The surface that the binder covers on its target, a SAM domain-containing protein from Boreoeutheria, is built from short helices and the loops around them. It mixes exposed hydrophobic side chains with acidic and polar groups. The binder is a 63-residue minibinder with two strands and a helix.

Target sequence: RRGAREVEKSESLPGADGTPFGCPPGSKEKPADPVEWTVMDVVKYFTEAGFTEQATAFQEQEIDGKSLLLMQRTDVLTGLSIRLGPALKIYEHHIKVLQQGHFEDDDPDGFLG

Starting binder sequence: MRRRRRYRYKRVEIEFEVRTPGGELRFRVRVRVPEDLVEEARKLYKRMAERRAEQILEALRRR

The predicted pose of the binder on its target:
Amino acid sequence: RRGAREVEKSESLPGADGTPFGCPPGSKEKPADPVEWTVMDVVKYFTEAGFTEQATAFQEQEIDGKSLLLMQRTDVLTGLSIRLGPALKIYEHHIKVLQQGHFEDDDPDGFLG
Amino acid sequence: MRRRRRYRYKRVEIEFEVRTPGGELRFRVRVRVPEDLVEEARKLYKRMAERRAEQILEALRRR
């Protein structure tokens, strides 16, 4: 087993304009379920949301959909090496919302924590 | 009786080590993670701690 981080060359060398025959990886719709998102899907999501600089931090930390669902508030605010203001917006408007769609066991939302 | 079939979250304590020029640092974090993703969580927190250690070292060099 070897380093399986081949995210640097996911597209073909001639780019997509060469042959749109077949489906290039990550060219169509990303999975609807965030848990299935790849690192590149996460990067595209935040880039489209206007966080292009912060999206780079997600790529460097290899944050895929599973990682988004794992991150706590403090992890987002302090763990990605991004500025606090953008980090709060990313957490409150995106990561928290995505997590709310996924956890449904006896989540401590109403738990006296 | 349908359930969302998402992950069951558990409170776990994840322990890992980060090497720094000053030695090894041990971290313990208490988090809620899906029990099927504890290994993924360990990897994630280790990477983030390593990144933070690099930030601290860089800040010390600046001052």

All structures here are computed, and the effect of each mutation is inferred from the predicted interface rather than measured. Each round mutates the running best binder, which at first is the starting design.

## Round 1: V31R/Y45Q

Predicted affinity after V31R/Y45Q stands above that of the starting design. On the second strand, V31 only rests against target Q72, whereas the longer R31 also donates a hydrogen bond to the backbone of target L70. In the helix, Q45 gives up the tyrosine's hydrogen bond and packing with target D75. Binder R51 meanwhile gains hydrogen bonds to target G79 and S81. Neither mutation can be credited alone, and both are carried forward.

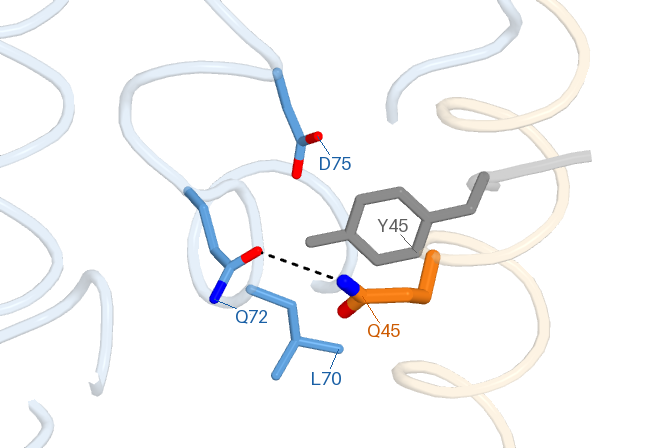
Y45Q near target L70, Q72 and D75, with the old side chain in gray, the new one in orange and target residues in blue. In every panel, a dashed line is a polar contact in that particular model; the text goes by what most predictions agree on, which may be fewer bonds.

## Round 2: Y9H/R47K

Evaluated together, Y9H/R47K is predicted neither to help nor to hurt binding. On the first strand, the smaller H9 keeps the tyrosine's contact with target F103 but loses D105. In the helix, K47 hydrogen-bonds to the backbone of target Q61, which R47 only grazes. Loss and gain may cancel, and the running best stays.

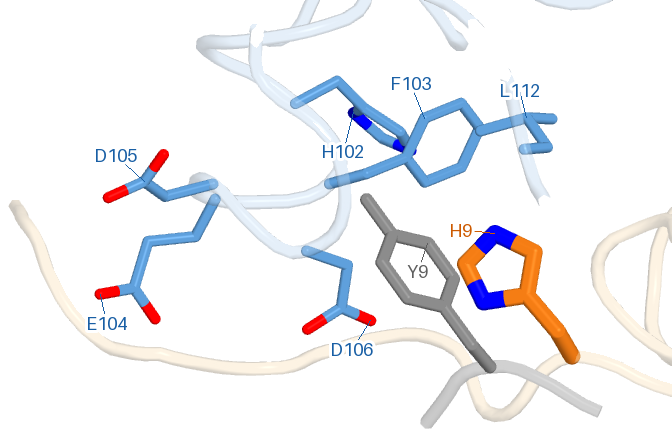
Y9H beside target residues H102 to D106 and L112.

## Round 3: R4P/R51K

With R4P/R51K, the modelled binder is likely on par with the running best. P4, in the N-terminal loop, loses a salt bridge to target D33. In the helix, R51 packs against target Q61 and hydrogen-bonds to G79 and S81, while K51 only brushes them. These interactions appear dispensable here, but the pair is not kept.

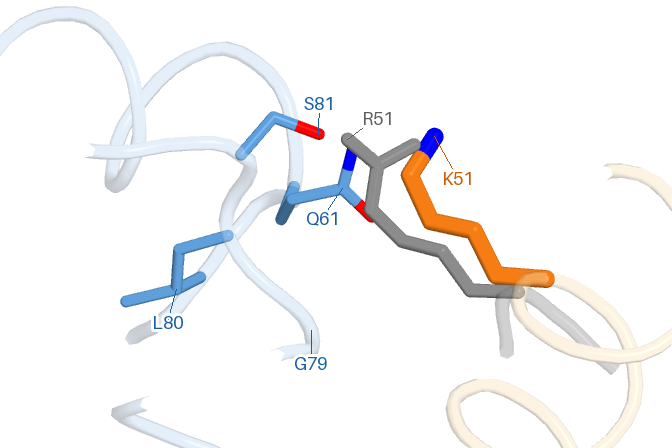
R51K with target Q61, G79, L80 and S81.

## Round 4: M48G/R51K

Introducing M48G/R51K sharply lowers predicted affinity, and the binder can no longer be placed reliably on the target. M48 lies against target D75 and G79. Glycine removes that side chain and also tends to destabilize a helix. Since R51K is tolerated in round 3, M48G is the likelier cause. Both are discarded.

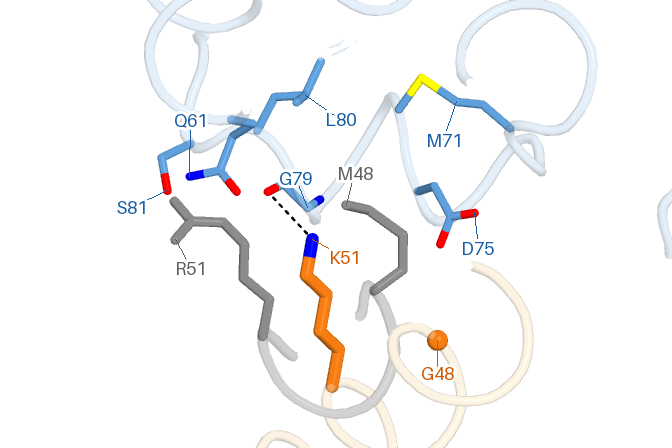
M48G and R51K with target Q61, M71, D75 and G79 to S81.

## Round 5: Y9W/R31E/Q45Y

The takeaway for Y9W/R31E/Q45Y is that predicted binding holds steady. The larger ring of W9 spans target F103 and F111. E31 still touches target Q72 but cannot donate arginine's hydrogen bond to the L70 backbone, a role that the restored Y45 takes up while also bonding to Q72. These changes may offset one another, and none is retained.

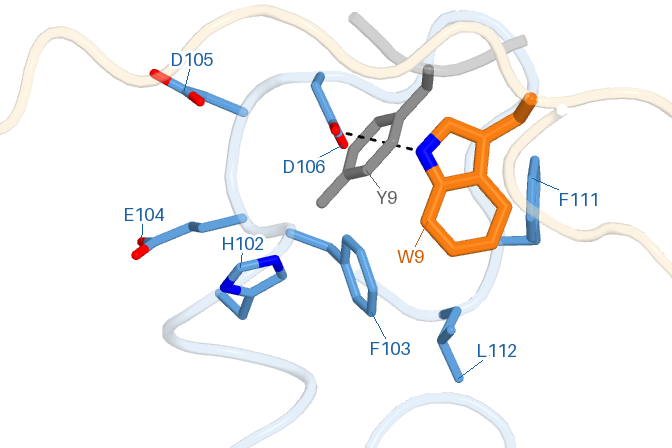
Y9W among target H102 to D106, F111 and L112.

## Round 6: Y9W/M48L

Computed affinity after Y9W/M48L exceeds that of the running best. W9 again adds target F111 to its contact with F103, and now hydrogen-bonds to D105, as suits an aromatic ring with a donor nitrogen. L48 covers target D75 and G79 as methionine does, with a less flexible side chain. The new contacts point toward tryptophan, though no variant isolates it. Both mutations are kept.

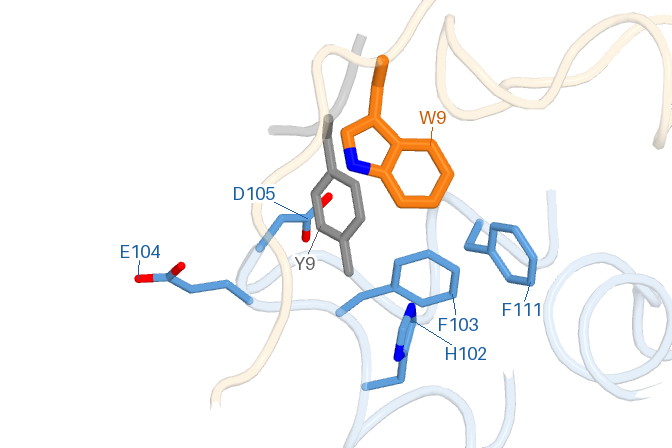
Y9W with target H102 to D105 and F111.

## Round 7: E40T/A41L

On evaluation, E40T/A41L helps predicted binding. Near the start of the helix, E40 touches only target K66, while T40 contacts both K66 and L70. L41 packs against that same leucine, which alanine scarcely reaches. Fuller burial of target L70 is a plausible explanation, although binder Y7 and R52 also gain hydrogen bonds elsewhere. The pair joins the running best.

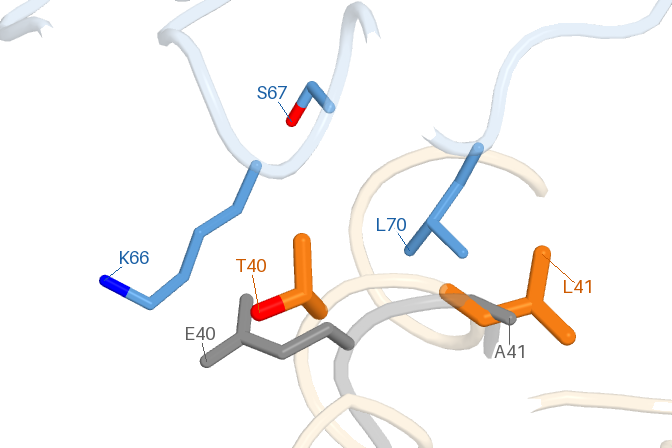
E40T and A41L facing target K66, S67 and L70.

## Round 8: G22L/Q55L

The G22L/Q55L variant is expected to bind about as tightly as the running best. Loop position 22 has no lasting target contact with either residue. Late in the helix, Q55 only skims target S81, and L55 does no more at T78 and S81. The added hydrophobic surface finds little to cover, and neither mutation is adopted.

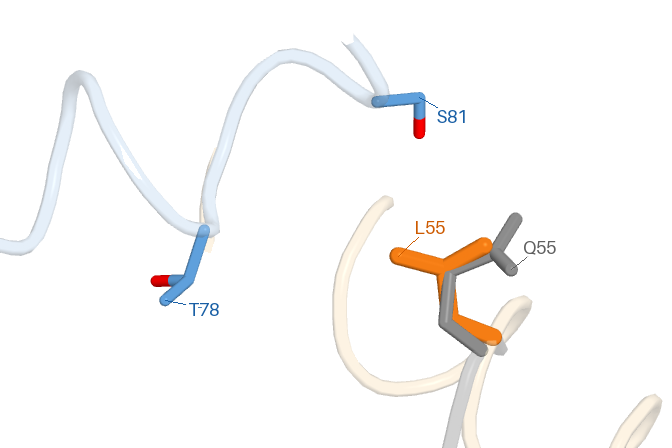
Q55L near target T78 and S81.

## Round 9: R32E/R51K

Introducing R32E/R51K leaves predicted affinity where it is. On the second strand, R32 leans on target F111, whereas E32 makes no stable contact. K51 trades arginine's hydrogen bond to target S81 for packing against Q61. Neither arginine seems essential in this setting, and the running best is unchanged.

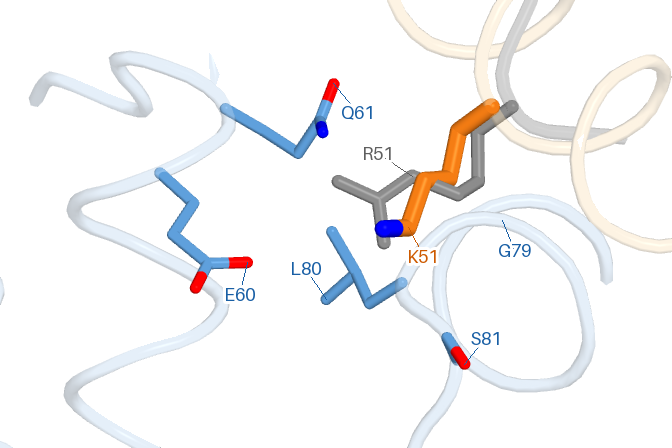
R51K with target E60, Q61 and G79 to S81.

## Round 10: M1P/R4P/L37M

For M1P/R4P/L37M, the upshot is that modelled binding improves. Positions 1 and 4 hold no steady target contact before or after. Just ahead of the helix, M37 keeps leucine's contact with target L70 but loses K66. Elsewhere, binder R5 gains packing against target P108, V33 against L70 and R51 against Q61. The prolines may stiffen the N-terminal loop, but the mutated residues' own contacts do not explain the gain. All three go forward.

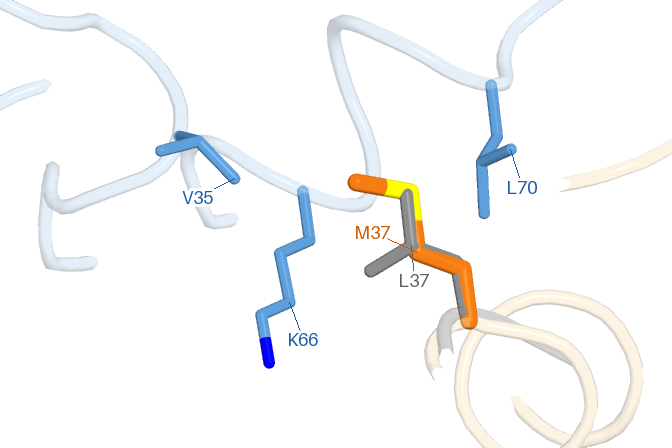
L37M near target V35, K66 and L70.

## Round 11: R6H/Q55L

Predicted affinity after R6H/Q55L falls below that of the running best. R6 ties the N-terminal loop down through a salt bridge to target D33 and a backbone hydrogen bond to D106. The shorter, mostly uncharged H6 keeps neither. Q55 by now hydrogen-bonds to target S81, which leucine cannot do. Round 8 casts more suspicion on R6H, but there Q55 had no such bond to lose. Both are dropped.

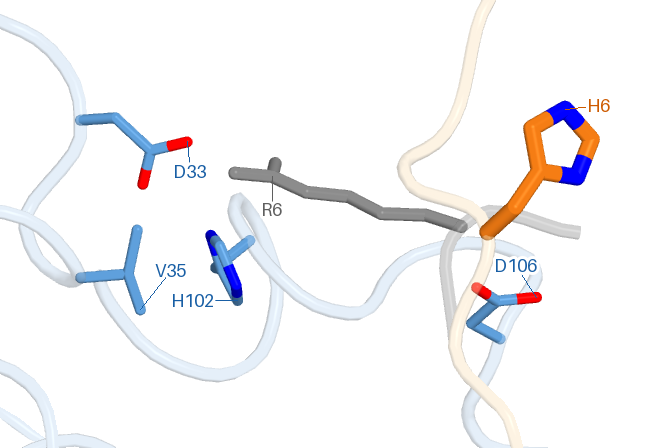
R6H with target D33, V35, H102 and D106.

## Round 12: G22L/V38I

When G22L/V38I is evaluated, predicted binding neither gains nor suffers. Position 22 in its loop and position 38 in the helix make no persistent target contact, with either the old or the new side chains. Extra bulk there appears harmless but unproductive, and the running best stands.

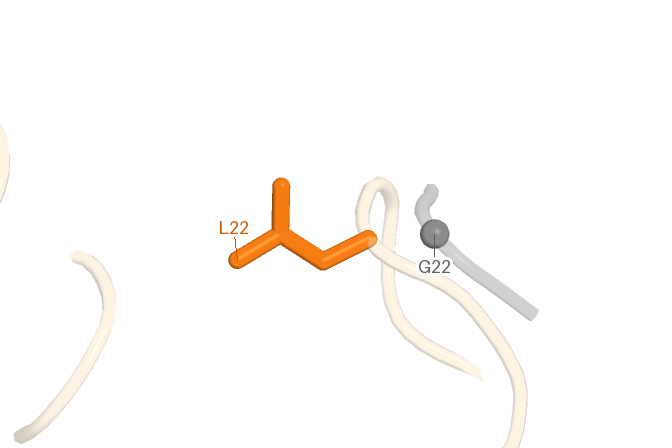
G22L, with no target residue close enough to be drawn.

## Round 13: L41F/L48I

With L41F/L48I, the binder is predicted to be looser than the running best. F41 packs against target L70, which L41 now only grazes, and I48 keeps leucine's contacts with target D75 and G79. The contacts therefore do not explain the decline. The ring may be too bulky, or the β-branched isoleucine may suit the helix less well. The pair is set aside.

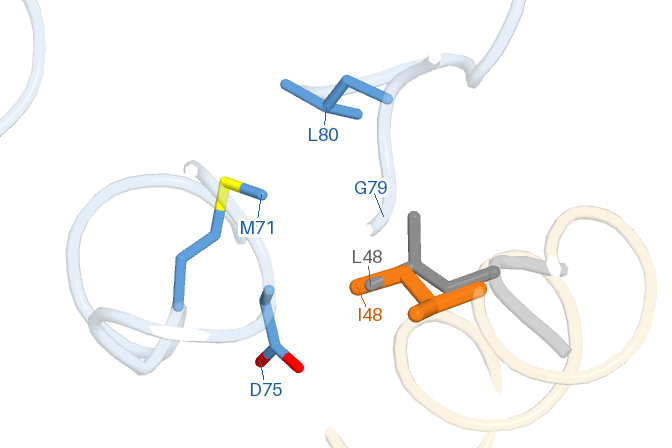
L48I against target M71, D75, G79 and L80.

## Round 14: M37D/R51Q

Introducing M37D/R51Q lowers computed affinity. D37 forms a salt bridge with target K66 but places a charge against the hydrophobic L70. Q51 hydrogen-bonds to target Q61 in place of S81 and lacks the positive charge that arginine and lysine share. Farther away, binder R6 loses its bonds to target D33 and D106. The new polar pairings apparently fail to compensate, and neither mutation is kept.

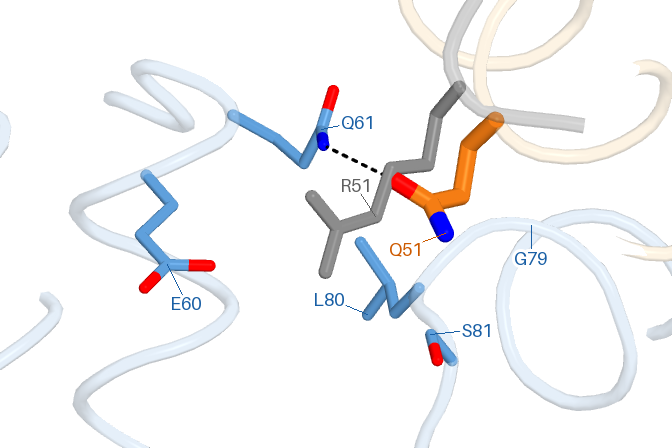
R51Q with target E60, Q61 and G79 to S81.

## Round 15: P34T/L44M

The takeaway for P34T/L44M is that predicted binding deteriorates greatly. At the end of the second strand, P34 packs against target F103, a contact that threonine loses. M44 touches the same target residues as L44, namely S67, L70 and M71. Binder R6 also loses its salt bridge to target D33. The proline's packing and rigidity may be what is missed, though a poorer methionine fit cannot be excluded. Both are rejected.

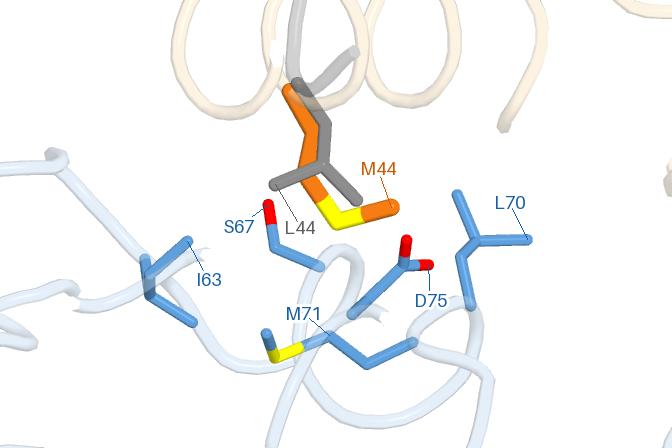
L44M facing target I63, S67, L70, M71 and D75.

## Round 16: R2P/R11W

Expected affinity after R2P/R11W is level with that of the running best. Neither position 2 in the N-terminal loop nor position 11 on the first strand engages the target steadily, before or after. The tryptophan finds no surface to cover here, and the pair is not carried forward.

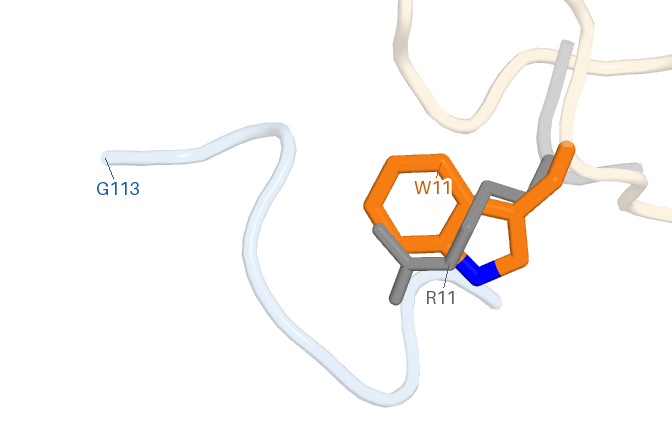
R11W near target G113.

## Round 17: R5G/R26V/R51K

Evaluation of R5G/R26V/R51K predicts severe harm to binding. G5 loses arginine's packing against target D106 and P108, and the neighboring binder residues R6 and Y7 lose hydrogen bonds to target D106 and H102. Strand position 26 stays clear of the target, and K51 loses the bond to target S81. Since lysine is tolerated in rounds 3 and 9, a loop loosened by glycine is a likely cause, although R26V is never tested separately. None is kept.

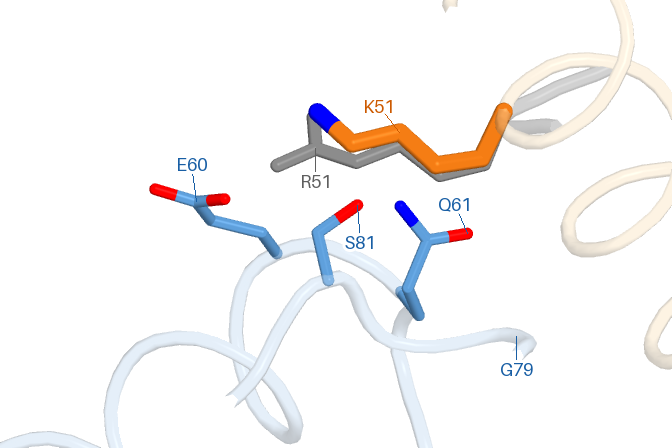
R51K with target E60, Q61, G79 and S81.

## The resulting design and its interface

The best design overall comes from round 10 and carries M1P/R4P/Y9W/V31R/L37M/E40T/A41L/Y45Q/M48L. It is predicted to bind far better than the starting design, with a confidently modelled interface.

Final binder sequence: PRRPRRYRWKRVEIEFEVRTPGGELRFRVRRRVPEDMVETLRKLQKRLAERRAEQILEALRRR

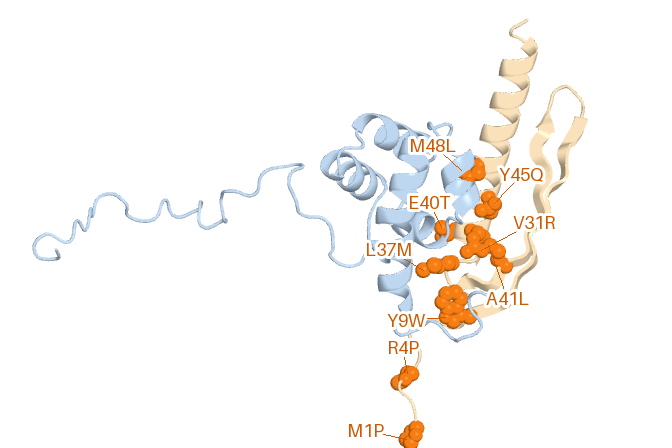
The whole final complex, with the target in pale blue, the binder in pale orange and side chains that differ from the start as orange spheres.

The predictions favor a largely nonpolar cover over target L70, supplied by binder V33, M37, T40 and L44, with leucine alongside at 41 and R31 bonding to the target backbone. Further along the helix, they favor leucine at 48 against target D75 and G79. Polar side chains surround it: Q45 and R52 bind target D75, R47 pairs with E62, and R51 and Q55 reach S81. Lysine can stand in at 51, though it brings no predicted gain.

At the target's C-terminal segment, the predictions favor rings against F103, namely binder Y7, P34 and a tryptophan at 9 that also reaches F111. The binder's N-terminal loop does best with arginines at 5 and 6, which lie along target D106, with R5 touching P108 and R6 pairing with D33.

They disfavor designs with glycine at binder position 5 or 48, histidine at 6 or threonine at 34, as well as the pairs L41F/L48I and M37D/R51Q. Each of these comes from a combined change, so blame on any single residue remains an inference. Added hydrophobic bulk at 11, 22 or 38, away from steady target contact, offers no predicted benefit.